# Side-chain replacements in a minibinder against a DUF2267 protein

The starting design was a helical minibinder of 68 residues, with its second and third helices lying against the target, a bacterial DUF2267 domain-containing protein.

Target sequence: MPFPSEYQRATDHFCAFLTEVRDRCGYGSSHQAYTTVQGVFQVFRCRLSLADAIRFAGALPVGMRALFIADWDPDEERLPFIDHAQMNCEVSQLRSEHNFSTRTAIEEVATCLWLHVDREKLEAVLAKLPTAAADFWSPV

Starting binder: SRERFEEEIEELLKDYDSETRAVILALAQMADKFSDEELELFAEAFSSDEGIEEAFEEFLRLYRRFKR

Computed backbone of the complex, before any changes:
């Protein structure tokens, strides 16, 4: 069954993004793509100052932005950027109740993100962030 | 009251699309965890989208009345 609550008519752009994540990651549903993107955003946002994470969120299309800021605790522990394999393990752990992980979730989401954002806007924001933040979103 | 604030936010959002509603509702649920300075950073960072800028400004006006 499709995900009617995630495919609201006014959110065609967000739905297209999730569909592409689903297909690239080999998920059976857009809900699995949704929780994967949520995990990637959660792993990313704790590695920036709160101000920088807020600025990054502003570069996202509005539907993705809502997901990025959802359930945000500004007092969450700050962590350093580490290698993608370790951060992908963190994404997997956040999704353990959903029985899914890909070892390349960050890279797959990054590839999809760049296809669905205003590239100039995102590049401008990343240029003002630590280099590791831009590296996080490199599709490689 | 919290209930009245939520009613006013729902009334504000009836004229906005679902994505804008989602952003504003997410902020409404957690705004008290952010300082005034951080809420102003949200306003600055989110101002580049014409539609959401108006909704965010109205949200802040309502929120600031509420937190008094």

On the binder's helix 2, E19, V23, A26, L27 and M30 followed a track from the target's T11 and V62 past A66 to I69 and W72. On helix 3, L41, F42 and A45 gathered around target I54, while F46 touched target A57, G58, R65 and I69. In the next loop, S48 and D49 met the target's positive charges.

All structures and binding effects here were computed, and none was measured. Each variant was built on the best design so far, called the baseline.

## V23F/M30R/D49W

Binder V23 had rested on target A66 and M30 on I69 and W72, while D49 formed salt bridges with R65 and K121. Computed against the baseline, the variant was strongly negative for binding.

F23 spread across more of the target, R30 hydrogen-bonded to the backbone of target A70, and W49 reached L60 and P61. The salt bridges vanished, however, and binder L27 and F46 left target I69. The new contacts probably could not make up for those losses.

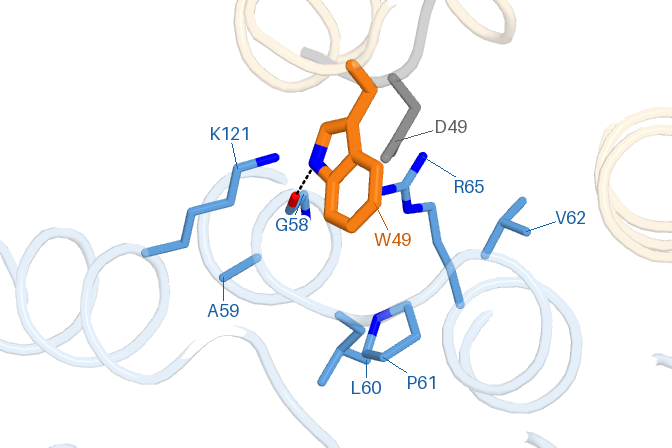
D49W near target G58, P61, R65 and K121, with the old side chain gray, the new one orange and target residues blue. These views use one predicted model apiece and draw its polar contacts as dashes; the text goes by what most predictions agree on, which may be fewer bonds.

## V23M/L27Y/M30F

These binder residues had lined target A66, I69 and W72. The resulting design was predicted to bind much more loosely than the baseline.

The variant had no reliable placement on the target. Larger side chains on successive helical turns may have crowded this face.

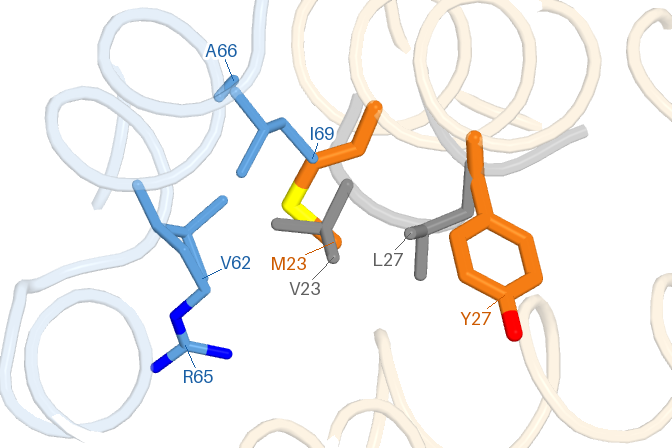
V23M and L27Y beside target V62, R65, A66 and I69.

## T20I/I52V/F66S

Binder T20 had grazed target V62, I52 had packed against it, and F66 had no lasting target contact. The replacements were expected to strengthen the complex, and this variant became the baseline.

I20 still only grazed target V62, V52 kept its packing, and binder D49 now touched V62 too. The smaller valine may have let the neighboring loop settle closer, but such similar contacts explain little, and no single replacement can take the credit.

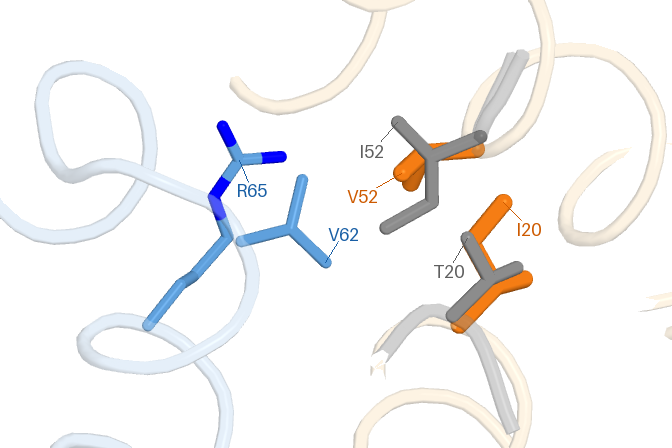
I52V and T20I with target V62 and R65.

## E19T/I20M/M30L

Binder E19 had lain against target T11, V62 and G63, I20 had skimmed V62, and M30 had covered I69 and W72. The computed effect on binding was sharply negative.

T19 hydrogen-bonded to target T11 and M20 found Y7, but L30 kept only W72. Binder D49 and V52 also let go of target V62. Thinner packing at both sites was a plausible cause.

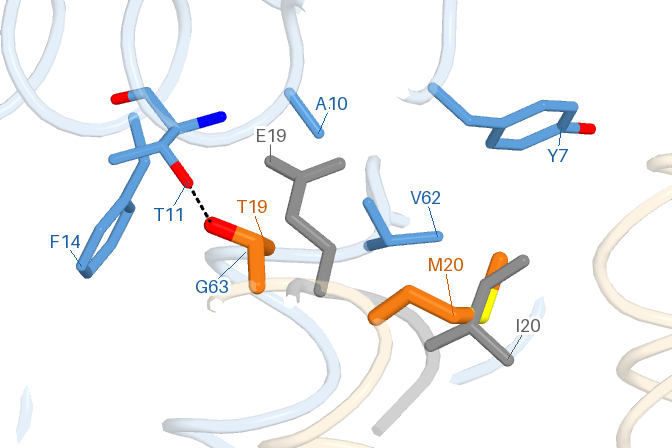
E19T and I20M among target Y7, A10, T11, V62 and G63.

## V23I/M30W/V52W

In the baseline, binder V23 touched target A66, M30 touched I69 and W72, and V52 touched V62. This combination was modelled as a far weaker binder.

I23 added target R65 and I69, and W30 hydrogen-bonded to the backbone of W72. But W52 had no stable partner, binder E19 lost target T11 and G63, and binder L27 lost I69. The extra bulk seemed to gain contacts at its neighbors' expense.

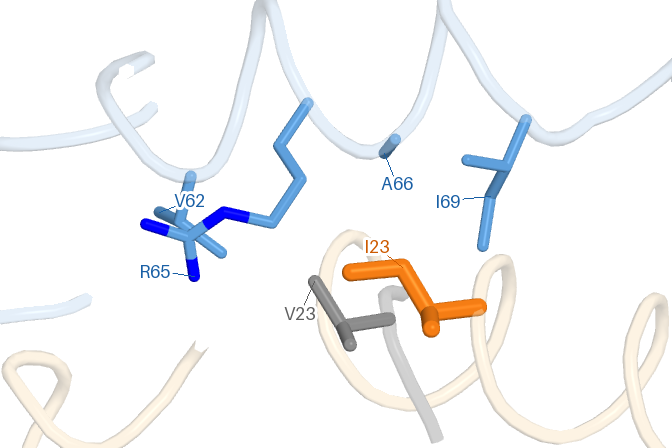
V23I facing target V62, R65, A66 and I69.

## E19S/A22N/S48Y

Binder E19 had spanned target T11, V62 and G63, A22 had brushed A66, and S48 had hydrogen-bonded to K121. The changes were expected to weaken the complex greatly.

S19 hydrogen-bonded to target T11 but no longer reached G63, N22 gained nothing, and Y48 merely leaned on K121. Losing glutamate's reach and the loop's hydrogen bond may both have mattered.

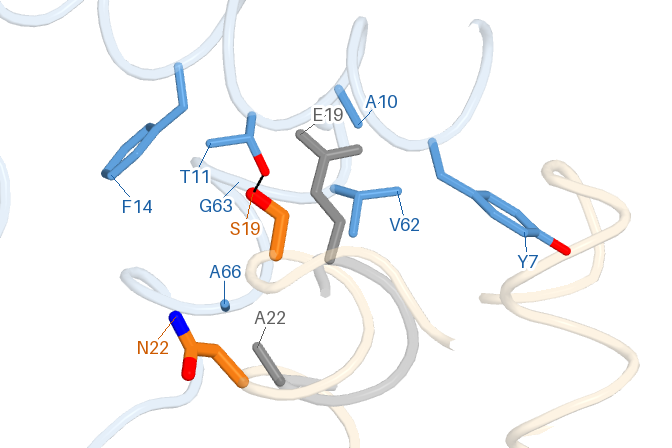
E19S and A22N near target T11, V62, G63 and A66.

## V23S/F42Y/F46M

Binder V23 had sat on target A66, F42 on I54 and W72, and F46 on A57, G58, R65 and I69. Relative to the baseline, the calculation was heavily negative for binding.

No convincing complex emerged. Adding hydroxyl groups to a greasy interface while removing an aromatic ring probably undermined its core.

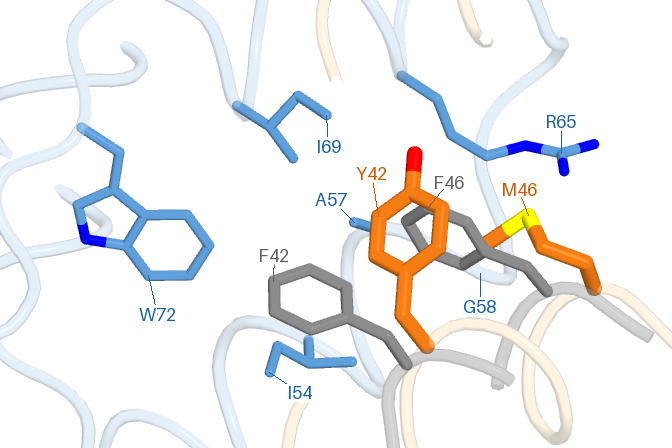
F46M and F42Y with target I54, A57, G58, R65, I69 and W72.

## V23Y/K33Y/S48L

Binder V23 had contacted target A66, K33 had lain on P74, and S48 had bonded to K121. The result was a much looser predicted binder than the baseline.

Y23 covered more surface and Y33 kept target P74, but L48 could not hydrogen-bond through its side chain. Binder M30 lost target I69, and F42 exchanged W72 for I69. As with phenylalanine, a ring at 23 came with rearranged packing nearby, suggesting limited room.

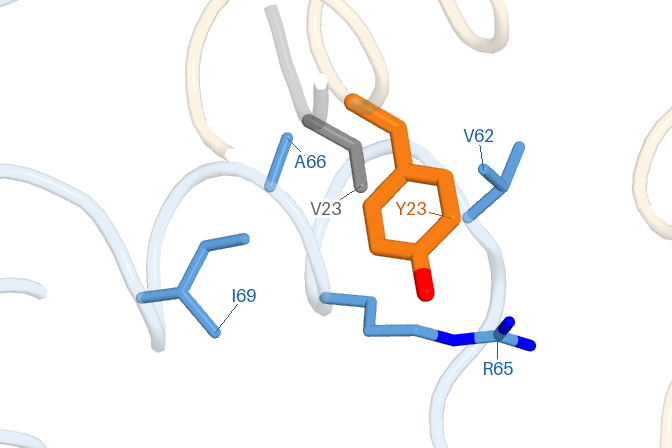
V23Y against target V62, R65, A66 and I69.

## S18H/F42R/F46Y

Binder S18 had touched target Y7, while F42 and F46 covered the patch around I54, G58 and W72. This set was expected to destabilize the complex severely.

The binder's position became uncertain. Burying arginine's charge among nonpolar residues is costly and may have been responsible, although it was not tested alone.

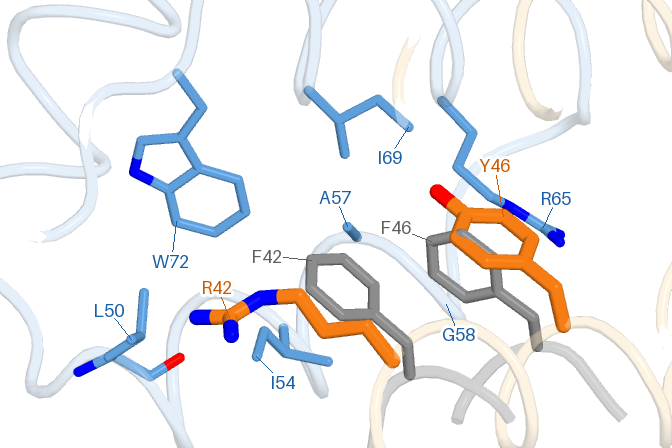
F46Y and F42R, overlaid on the earlier design's pose, with target I54, G58, R65, I69 and W72.

## L27Y/M30Y/F42V

Binder L27 and M30 had shared target I69, and M30 and F42 had shared W72. The computed outcome was strongly unfavorable for binding.

There was no trustworthy pose to inspect. The tyrosines may have overfilled one side of the interface while valine left a gap on the other.

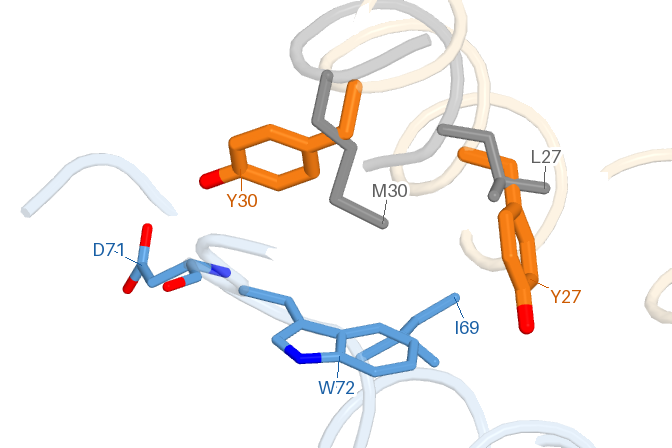
M30Y and L27Y beside target I69, D71 and W72.

## S18A/E19T/A22L

Binder S18 had met target Y7, E19 had met T11, V62 and G63, and A22 had lightly touched A66. The design was predicted to hold the target far less tightly than the baseline did.

A18 lost contact, T19 kept only target V62, and L22 added nothing. Binder D49 and V52 slipped off V62, as in the earlier E19T variant, hinting that a short residue at 19 seated the binder less well.

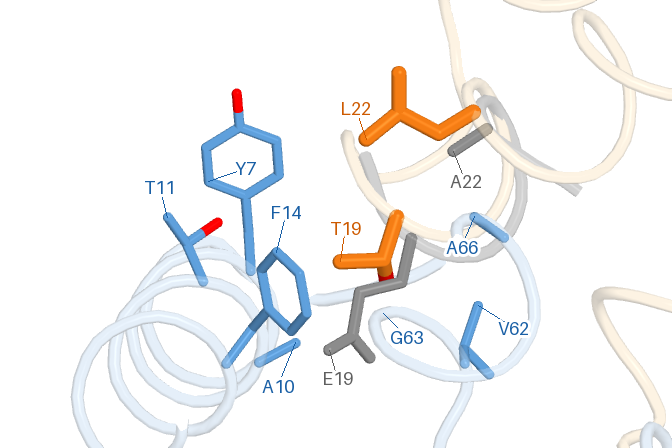
E19T and A22L near target Y7, T11, V62, G63 and A66.

## A22M/A45L/F46D

Binder A22 had skimmed target A66, A45 had packed on I54, and F46 had stretched from A57 and G58 to R65 and I69. A much weaker complex was expected from these replacements.

The binder shifted. M22 and L45 gained packing, and D46 formed salt bridges with target R65 and K121, but binder S48 lost its bond to K121 and D49 its bridge to R65. Aspartate apparently competed for the loop's partners while giving up the ring's packing.

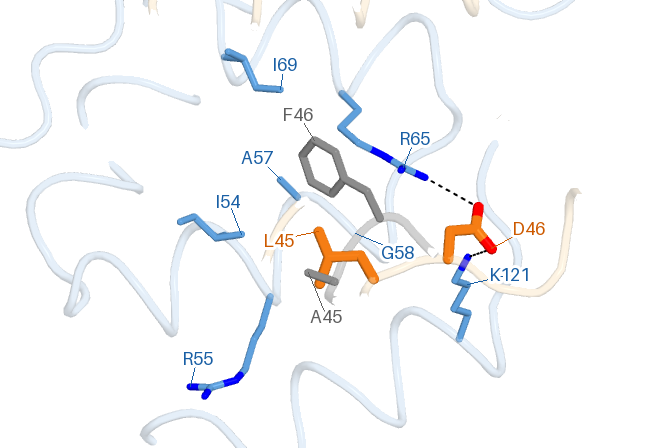
F46D and A45L with target I54, G58, R65, I69 and K121.

## E19Y/K33L/F46Q

Binder E19 had rested by target T11, V62 and G63, K33 by P74, and F46 in the patch around G58 and I69. Computed binding fell far below the baseline's.

The variant could not be placed with confidence. Polar glutamine was probably a poor substitute for the ring at 46, though the other replacements may have contributed.

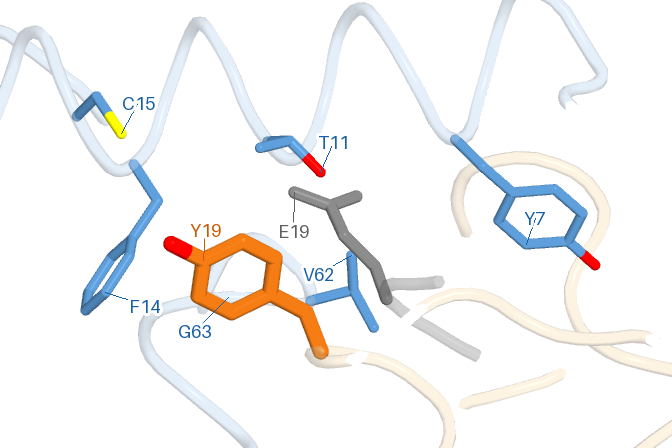
E19Y near target Y7, T11, F14, V62 and G63.

## E19F/M30W/S48E

Binder E19 had packed on target T11, V62 and G63, M30 on I69 and W72, and S48 had hydrogen-bonded to K121. This variant was modelled as a considerably looser binder.

F19 made broad contacts, and E48 took over the salt bridge to target K121 from binder D49. W30 lay along target D71 to P74, leaving I69, which binder L27 also lost. The gains make the result hard to explain, but uncovering I69 may have been costly.

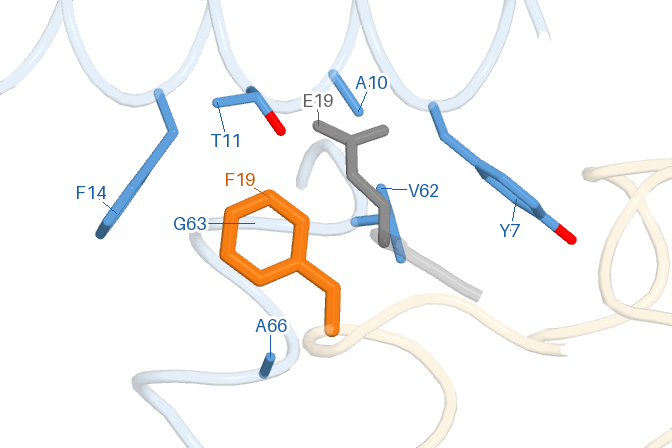
E19F among target A10, T11, F14, V62, G63 and A66.

## S18P/F34L/S48D

Binder S18 had touched target Y7, F34 had packed on L50 and P74, and S48 had hydrogen-bonded to K121. Together the replacements were expected to make the complex stronger, and the variant became the baseline.

D48 formed salt bridges with target R65 and K121, as binder D49 gave up its own. P18 only brushed target R9, and L34 kept P74. Binder M30 gained target P74, and K33 paired with D73. Aspartate may have suited the basic pair especially well, and proline can favor the start of a helix, but neither effect was isolated.

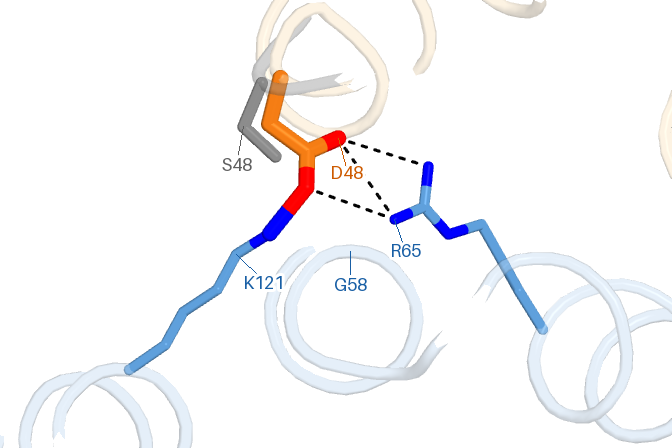
S48D with target G58, R65 and K121.

## I20R/L27M/L41Y

Binder I20 and L27 had only lightly touched target V62 and I69, respectively, while L41 packed on A51, I54 and R55. Against the new baseline, the computed result was deeply negative for binding.

No dependable pose was found. Tyrosine may have been too large at 41, or replacing L27 may have disturbed the binder's own packing.

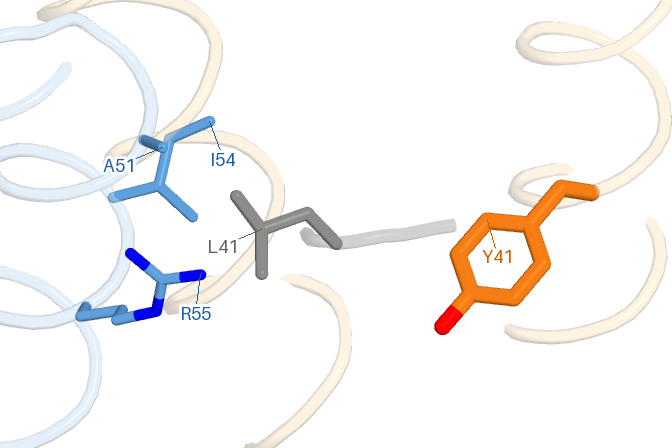
L41Y, overlaid on the earlier design's pose, with target A51, I54 and R55.

## The best design

The best design combined T20I/I52V/F66S with S18P/F34L/S48D. It was predicted to bind far better than the start, with a confidently modelled interface.

Final binder: SRERFEEEIEELLKDYDPEIRAVILALAQMADKLSDEELELFAEAFSDDEGVEEAFEEFLRLYRRSKR

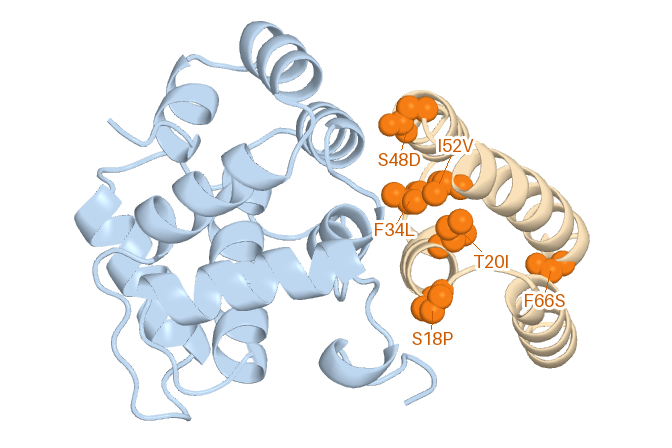
The whole final complex, with the target pale blue, the binder pale orange and side chains that differ from the start as orange spheres.

## What this target wants

The predictions favored a close-fitting nonpolar core: binder F42 on target I54 and W72, F46 between G58 and I69, and L41 and A45 around I54. On helix 2 they favored modest V23 and A26, with flexible M30 across target I69, W72 and P74. L27 also looked worth keeping, since every variant that replaced it lacked a reliable pose.

At the edges, the favored binder residues were glutamate at 19, hydrogen-bonding to target T11 and the G63 backbone, lysine at 33 opposite D73, aspartate at 48 facing R65 and K121, and valine at 52 on V62.

Because replacements always came in groups, these preferences are inferences. The predictions argued against aromatic bulk at binder positions 23, 27 and 30, against swapping out either core phenylalanine, especially for something polar or charged, and against shortening or enlarging E19. Extra contacts alone were a poor guide when existing packing was lost.